# Side-chain swaps in a nanobody against an AraC family ligand-binding domain

The target is an AraC family ligand binding domain-containing protein from Mitsuokella jalaludinii, and the sequence used may cover only one of its domains.

Target sequence: MAIEEPGVLWRDGVYFYAASNFAKQHLFYPMWGATYELDSPYRIRRDYMDAYMIQYVARGALHFKLRGHHFVAKEGELVLLACREKNDYWSEGTARVKWFHFNGREVGPLLERIYETNGSGHMSTFFGARVEPLIDDILQGLMQ

The binder is a nanobody (VHH) of 112 residues, with three variable loops, CDR1 to CDR3, supported by a framework.

Starting design: EVQLVESGGGLVQAGGSLRLSCVASGITLGYDPSAWYRQPPGNERDWVATILADNTIYADSVKGRFTVSRDNAKNTLYLQMNSLEPEDTATYYCWDGDLSIWGQGTLVTVSS

In silico complex, binder last:
């Protein structure tokens, strides 16, 4: 079937996890995710979704506008964002990204702590590259 | 206002078929996952099936009997239920990931 999402050239996914009531009450749990190959005009503009997201840039660049600030995540970098707030992101030409949505009762407080300590949800190549294998494990787990 | 409205439930004999519909308003079904859940009497809500783009997945208990689909032109999610068994008796709920919202449910009763 042809991919109907604008700017998505190819994908592995999207994979969905049906979290148990226990996980929803007590754990951080992934919800859905994929690996995408992007081109223009890929852009997401979202006012609200009850979830959080990790976007990892495996190749190319992804632009973000979060909390009124514009920044660019490049190859090897990662962005943690709250989809419960206005979020706007788009590809800069061709890119490959690995992403998933997740939730948990304590994700919000943890995200705010990370934002305070790091200054934003944008994480450098050193941190992102160390996390990529874990992202791959999460996406592999969602596939099953 | 954003809402999901389920319909199509009712009483059916074992071995029968039923098609549930879930009409969305205030959101557009499409790129986020949409799902069906069910709550048997006196039990917790259980996942049944999910559709996201062109991917579908099913709980083991319904594989081969139930089919989830989506009609984007009508902004409607469907659940086709075949070979119904008394254990399928439940209130069926529609869920969509755009705002993580639920419908109000439609009751399916399968008699032996």
């Amino acid at each position: 079937m042809a991919i109907e999402e604008p700017g998505v050239l190819w994908r592995d996914g999207v994979y969905f996890y049906a979290a148990s009531n226990f996980a929803k009450q007590h754990l951080f749990y992934p919800m859905w995710g994929a690996t995408y190959e992007l081109d223009s005009p890929y852009r997401i503009r979202r006012d609200y979704m009850d979830a959080y997201m990790i976007q990892y840039v495996a190749r190319g660049a992804l632009h973000f506008k979060l909390r009124g600030h514009h920044f660019v995540a490049k190859e090897g970098e990662l962005v943690l964002l709250a989809c419960r707030e206005k979020n706007d992101y788009w590809s800069e030409g061709t890119a490959r990204v690995k992403w998933f949505h997740f939730n948990g009762r304590e994700v919000g407080p943890l995200l705010e702590r990370i934002y305070e300590t790091n200054g934003s949800g944008h994480m450098s190549t050193f941190f992102g590259a160390r996390v990529e294998p874990l992202i791959d494990d999460i996406l592999q787990g969602l596939m099953q | 206002e954003v809402q999901l409205v389920e319909s199509g439930g009712g009483l059916v004999q074992a071995g029968g078929s039923l098609r549930l519909s879930c009409v969305a308003s205030g959101i557009t079904l499409g790129y986020d996952p949409s799902a069906w859940y069910r709550q048997p009497p006196g039990n917790e809500r259980d996942w049944v099936a999910t559709i996201l783009a062109d991917n579908t997945i099913y709980a083991d208990s319904v594989k081969g009997r139930f089919t989830v689909s989506r009609d984007n032109a009508k902004n409607t999610l469907y659940l086709q239920m075949n070979s119904l068994e008394p254990e399928d008796t439940a209130t069926y709920y529609c869920w969509d990931g755009d705002l993580s919202i639920w419908g109000q449910g439609t009751l399916v009763t399968v008699s032996s």

At the outset, the model cannot say reliably where this nanobody sits on the target. All structures and binding effects here are computed predictions, and none is an experimental result. Residues are numbered sequentially along each chain, without an antibody numbering scheme. Each step makes one swap in the working design, the best binder predicted so far, and is judged against it.

## 1. Thr50Leu

With Thr50Leu in CDR2, the nanobody is predicted to bind worse. The swap trades a small, hydroxyl-bearing side chain for a longer hydrophobic one. Neither version has a reliable placement on the target, so no particular contact can be blamed. Thr50 stays.

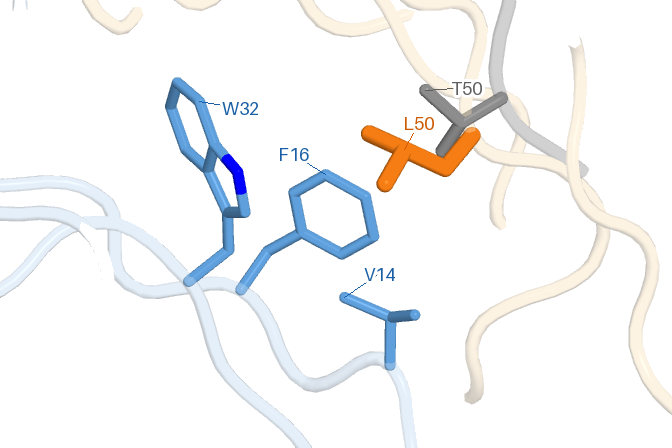
Thr50Leu near target Val14, Phe16 and Trp32, with the old binder laid onto the new pose, the old side chain gray, the new one orange and target residues blue. These views use one predicted model apiece and draw its polar contacts as dashes; the text goes by what most predictions agree on, which may be fewer bonds.

## 2. Leu52Glu

Leu52Glu, also in CDR2, gives a poorer predicted binder. Glutamate replaces a hydrocarbon with a negative charge, which is generally costly to bury without a partner. The pose remains uncertain, so we cannot tell whether that applies here.

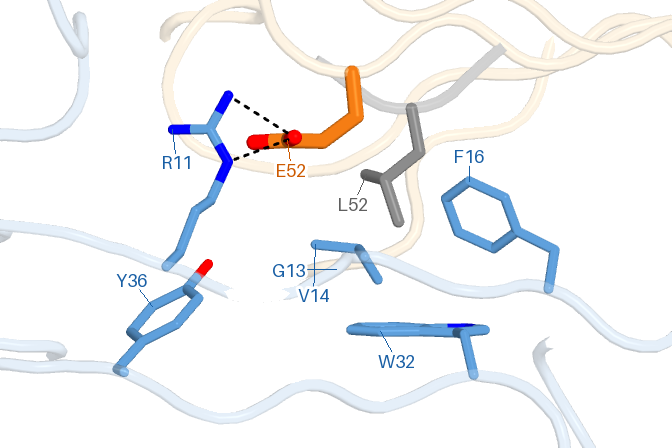
Leu52Glu with target Arg11, Val14, Phe16, Trp32 and Tyr36.

## 3. Leu52Arg

Predicted affinity decreases with Leu52Arg, and again there is no trustworthy pose to inspect. Since a charge of either sign loses to leucine, the position may prefer a nonpolar side chain. Leu52 is retained.

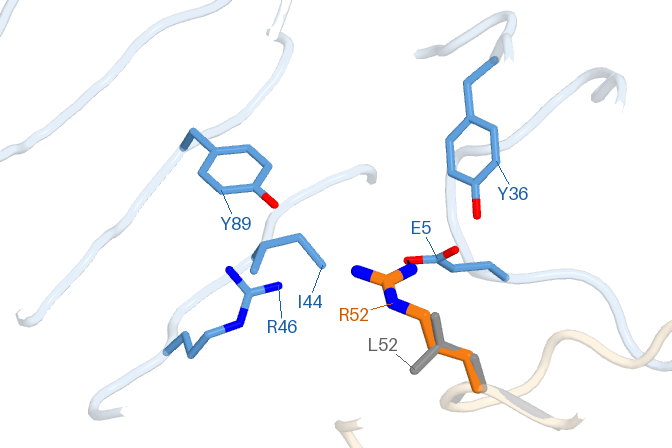
Leu52Arg with target Glu5, Tyr36, Ile44, Arg46 and Tyr89, the old binder laid onto the new pose.

## 4. Thr50Val

Thr50Val is computed to be unfavorable. Valine has nearly the shape of threonine, with a methyl in place of the hydroxyl. This hints that the hydroxyl matters, although the placement is too uncertain to show how.

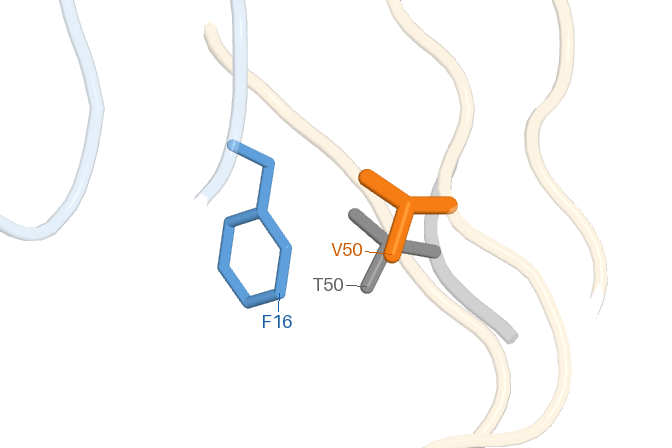
Thr50Val beside target Phe16.

## 5. Tyr31Glu

Tyr31Glu in CDR1 makes the nanobody less likely to bind, by the model. A broad aromatic ring gives way to a flexible acid, but without a settled pose the contacts offer no explanation. The starting sequence is still the working design.

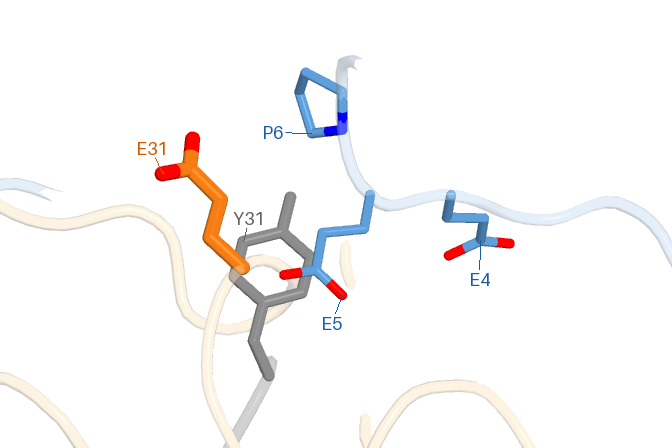
Tyr31Glu with target Glu4, Glu5 and Pro6.

## 6. Ala53Val

Ala53Val in CDR2 yields a far better predicted binder. The nanobody now takes a definite position, with Val53 resting against Arg11 on a target strand. Arginine has a hydrocarbon stem beneath its charged tip, and valine's extra methyl groups may reach it more easily than alanine can. They could also help shape the loop. Val53 enters the working design.

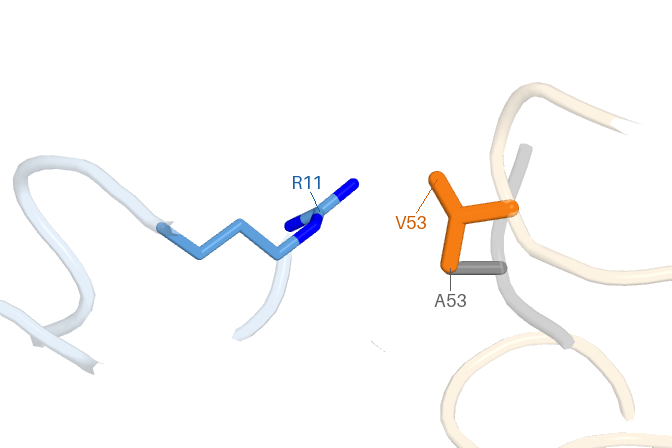
Ala53Val beside target Arg11.

## 7. Asp98Ser

Predicted affinity increases with Asp98Ser in CDR3. Asp98 only grazes target Met49, and Ser98 makes similarly faint contact with Met49 and Arg46, which hardly explains the gain. One possibility is that a neutral residue is easier to accommodate near this target loop, which carries its own negative charge at Asp50. Ser98 is carried forward with Val53.

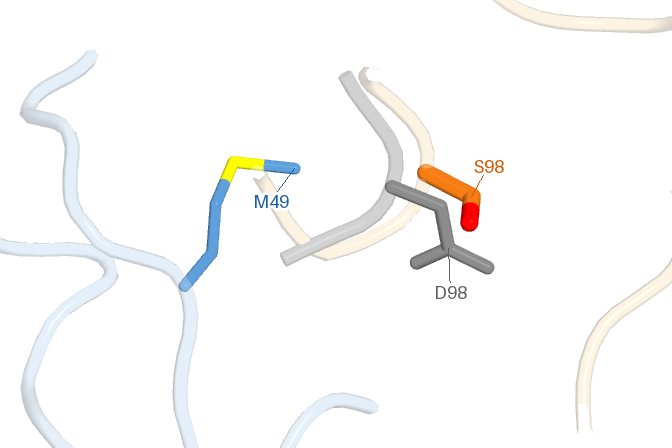
Asp98Ser beside target Met49.

## 8. Leu29Phe

The design with Leu29Phe in CDR1 is predicted to bind better. Neither leucine nor phenylalanine touches the target consistently, and the contact changes occur elsewhere. Binder Asp32 now lies against target Trp32 and hydrogen-bonds to it, while Val53 loses its contact with target Arg11.

The likely effect is indirect: the larger ring may settle CDR1 so that its other residues meet the target more effectively. Phe29 joins Val53 and Ser98 in the working design.

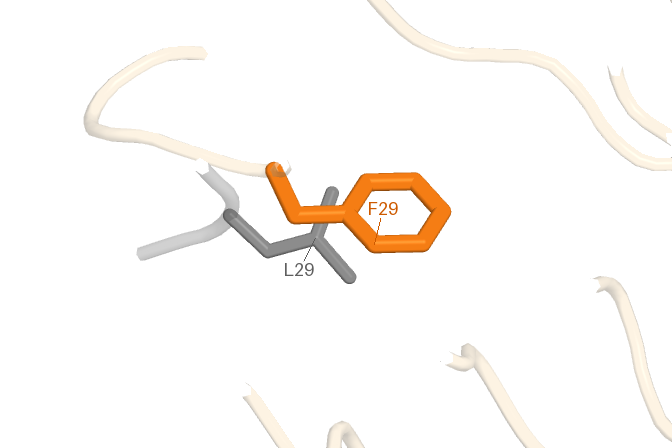
Leu29Phe, with no target residue close enough to be drawn.

## 9. Thr50Trp

Thr50Trp is computed to be strongly unfavorable. In the working design, Thr50 sits against target Phe16. Tryptophan reaches Val14 and Trp32 as well, but the pose shifts. Binder Tyr31 gives up its contacts with target Glu4 and Pro6, instead hydrogen-bonding to Glu5 and Arg46 and touching Ile44.

The large ring apparently cannot fit without moving the nanobody, a reminder that added contacts need not improve an interface. The swap is dropped.

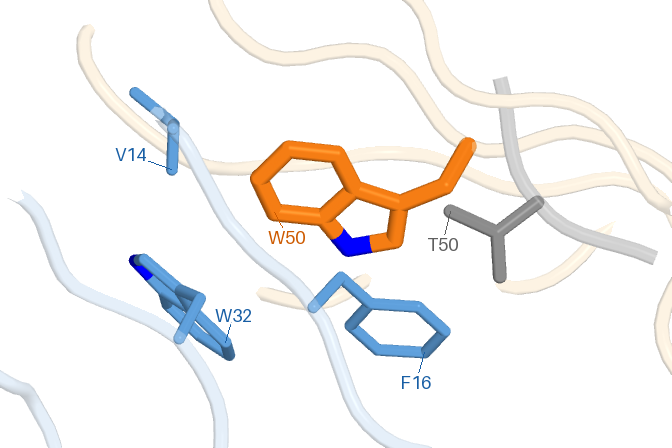
Thr50Trp with target Val14, Phe16 and Trp32.

## 10. Leu52Phe

With Leu52Phe, predicted affinity decreases sharply. Leucine touches both Val14 and Phe16 of the target, whereas phenylalanine keeps only Val14. Hydrogen bonds also disappear between binder Asp32 and target Trp32, and between the backbones of binder Leu99 and target Asp50.

Taken with glutamate and arginine, this suggests that the site needs leucine's branched shape as well as its nonpolar character. Leu52 stays.

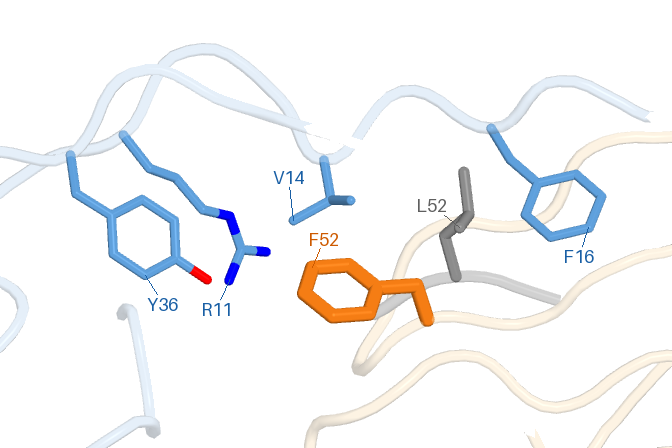
Leu52Phe with target Arg11, Val14, Phe16 and Tyr36.

## 11. Thr50Ile

Thr50Ile produces a much poorer predicted binder. Isoleucine still touches target Phe16, but binder Trp47 and Ile57 both lose contact with that ring, and binder Asp32 loses its hydrogen bond to target Trp32.

Even a modest enlargement seems to disturb the residues gathered around Phe16. Bulk cannot be the whole explanation at this position, however, because the similarly sized valine also loses to threonine. Thr50 remains.

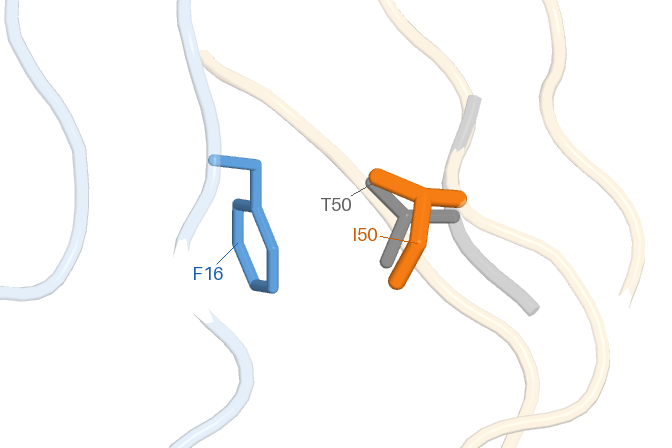
Thr50Ile beside target Phe16.

## 12. Leu99Ile

Leu99Ile in CDR3 is predicted to bind worse. Isoleucine preserves the backbone hydrogen bond to target Asp50 and adds contact with Tyr48. However, binder Ser100 loses its hydrogen bond to the Asp50 backbone, and binder Asp32 comes away from target Trp32.

Isoleucine branches closer to the backbone than leucine does, which may restrict the loop and misalign its neighbors. The working design keeps Leu99.

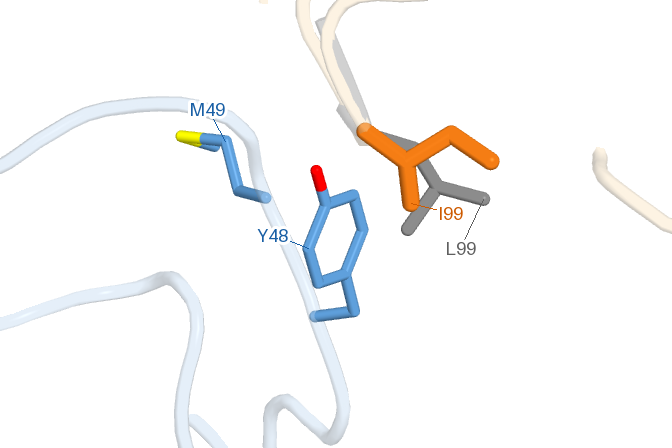
Leu99Ile with target Tyr48 and Met49.

## 13. Thr50Arg

Thr50Arg leaves the nanobody far less likely to bind, by the model. Where threonine gives a defined contact with target Phe16, arginine gives no dependable pose at all. A long, charged side chain is plausibly hard to house in this snug, largely nonpolar spot. The swap is discarded.

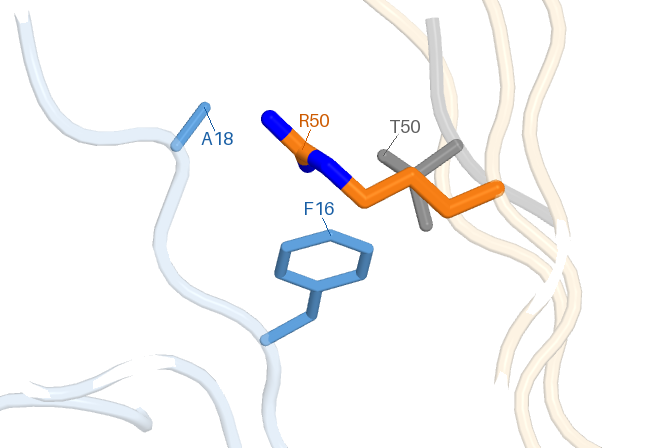
Thr50Arg with target Phe16 and Ala18.

## 14. Gly97Pro

Gly97Pro in CDR3 leaves predicted affinity essentially unchanged. Glycine only brushes target Trp32 and Met49, while proline sits firmly against both and forms a backbone hydrogen bond with Asp50. Binder Tyr31, Trp95 and Ser100 also gain contacts with target Ile3, Met31 and Tyr48, respectively.

In exchange, binder Asp32 loses its hydrogen bond to target Trp32, and Leu99 and Ser100 lose theirs to target Asp50. The gains and losses appear to cancel, and Gly97 is retained.

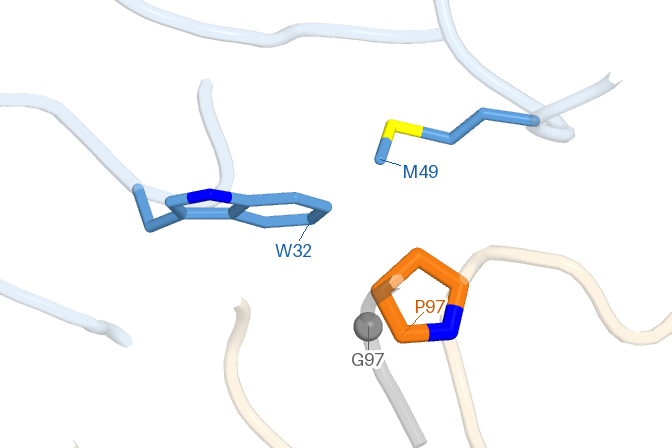
Gly97Pro with target Trp32 and Met49.

## 15. Ser100Tyr

The nanobody carrying Ser100Tyr in CDR3 is predicted to bind much worse. Serine lies against target Asp50 and hydrogen-bonds to its backbone. Tyrosine spreads across Met31, Met49 and Asp50 but makes no such bond, and neighboring binder Leu99 loses its backbone bond to Asp50 too.

The ring probably holds CDR3 out of alignment with the target loop, and its extra surface does not compensate. Ser100 stays.

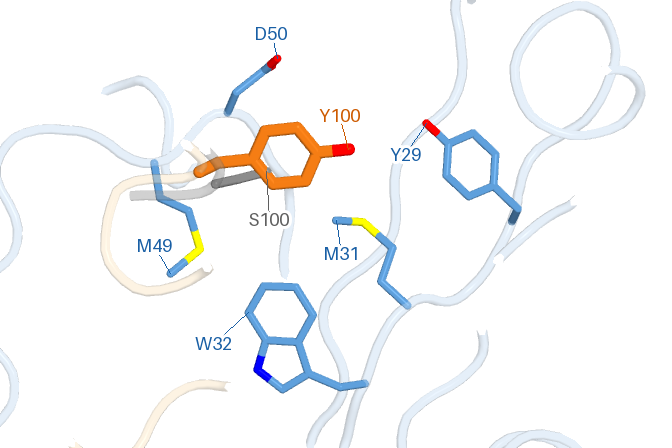
Ser100Tyr with target Tyr29, Met31, Trp32, Met49 and Asp50.

## The resulting design

The best design is Leu29Phe + Ala53Val + Asp98Ser. It is a far better predicted binder than the starting nanobody, and its interface is modelled with confidence.

Final design: EVQLVESGGGLVQAGGSLRLSCVASGITFGYDPSAWYRQPPGNERDWVATILVDNTIYADSVKGRFTVSRDNAKNTLYLQMNSLEPEDTATYYCWDGSLSIWGQGTLVTVSS

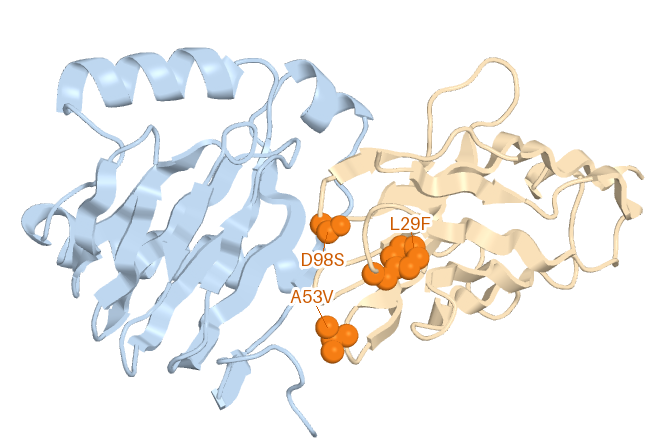
The whole final complex, with the target pale blue, the binder pale orange and the side chains that differ from the start as orange spheres.

## What this target wants from a binder

The predictions favor a close-fitting, largely nonpolar surface around the target's strand residues Phe16 and Trp32. Binder Pro33 and Trp95 touch both rings, while Trp47, Thr50, Leu52 and Ile57 surround Phe16. Position 50 does best with small, polar threonine, which outperforms valine, leucine, isoleucine, tryptophan and arginine. Position 52 favors leucine over a charge or a phenyl ring.

Polar contacts border this patch. Binder Tyr31 lies along target Glu4, Glu5 and Pro6 and hydrogen-bonds to the Glu4 backbone, an acidic setting that may explain why glutamate is disfavored there. Binder Asp32 hydrogen-bonds to target Trp32, Asp54 forms a salt bridge with target Arg11, and framework Glu44 and the Arg45 backbone bond to target Asn21. These pairings, like those of Pro33, Trp47, Ile57 and Trp95, are not tested by swaps of their own.

In CDR3, the model favors Leu99 and a small Ser100 hydrogen-bonded to the backbone of target Asp50, and it tolerates glycine or proline at 97. It also prefers Phe29, Val53 and Ser98, which make little or no direct contact in the final complex and may work by supporting the loops. The main thing to avoid, according to the predictions, is added bulk at binder positions 50, 52 and 100, where it disrupts contacts already in place.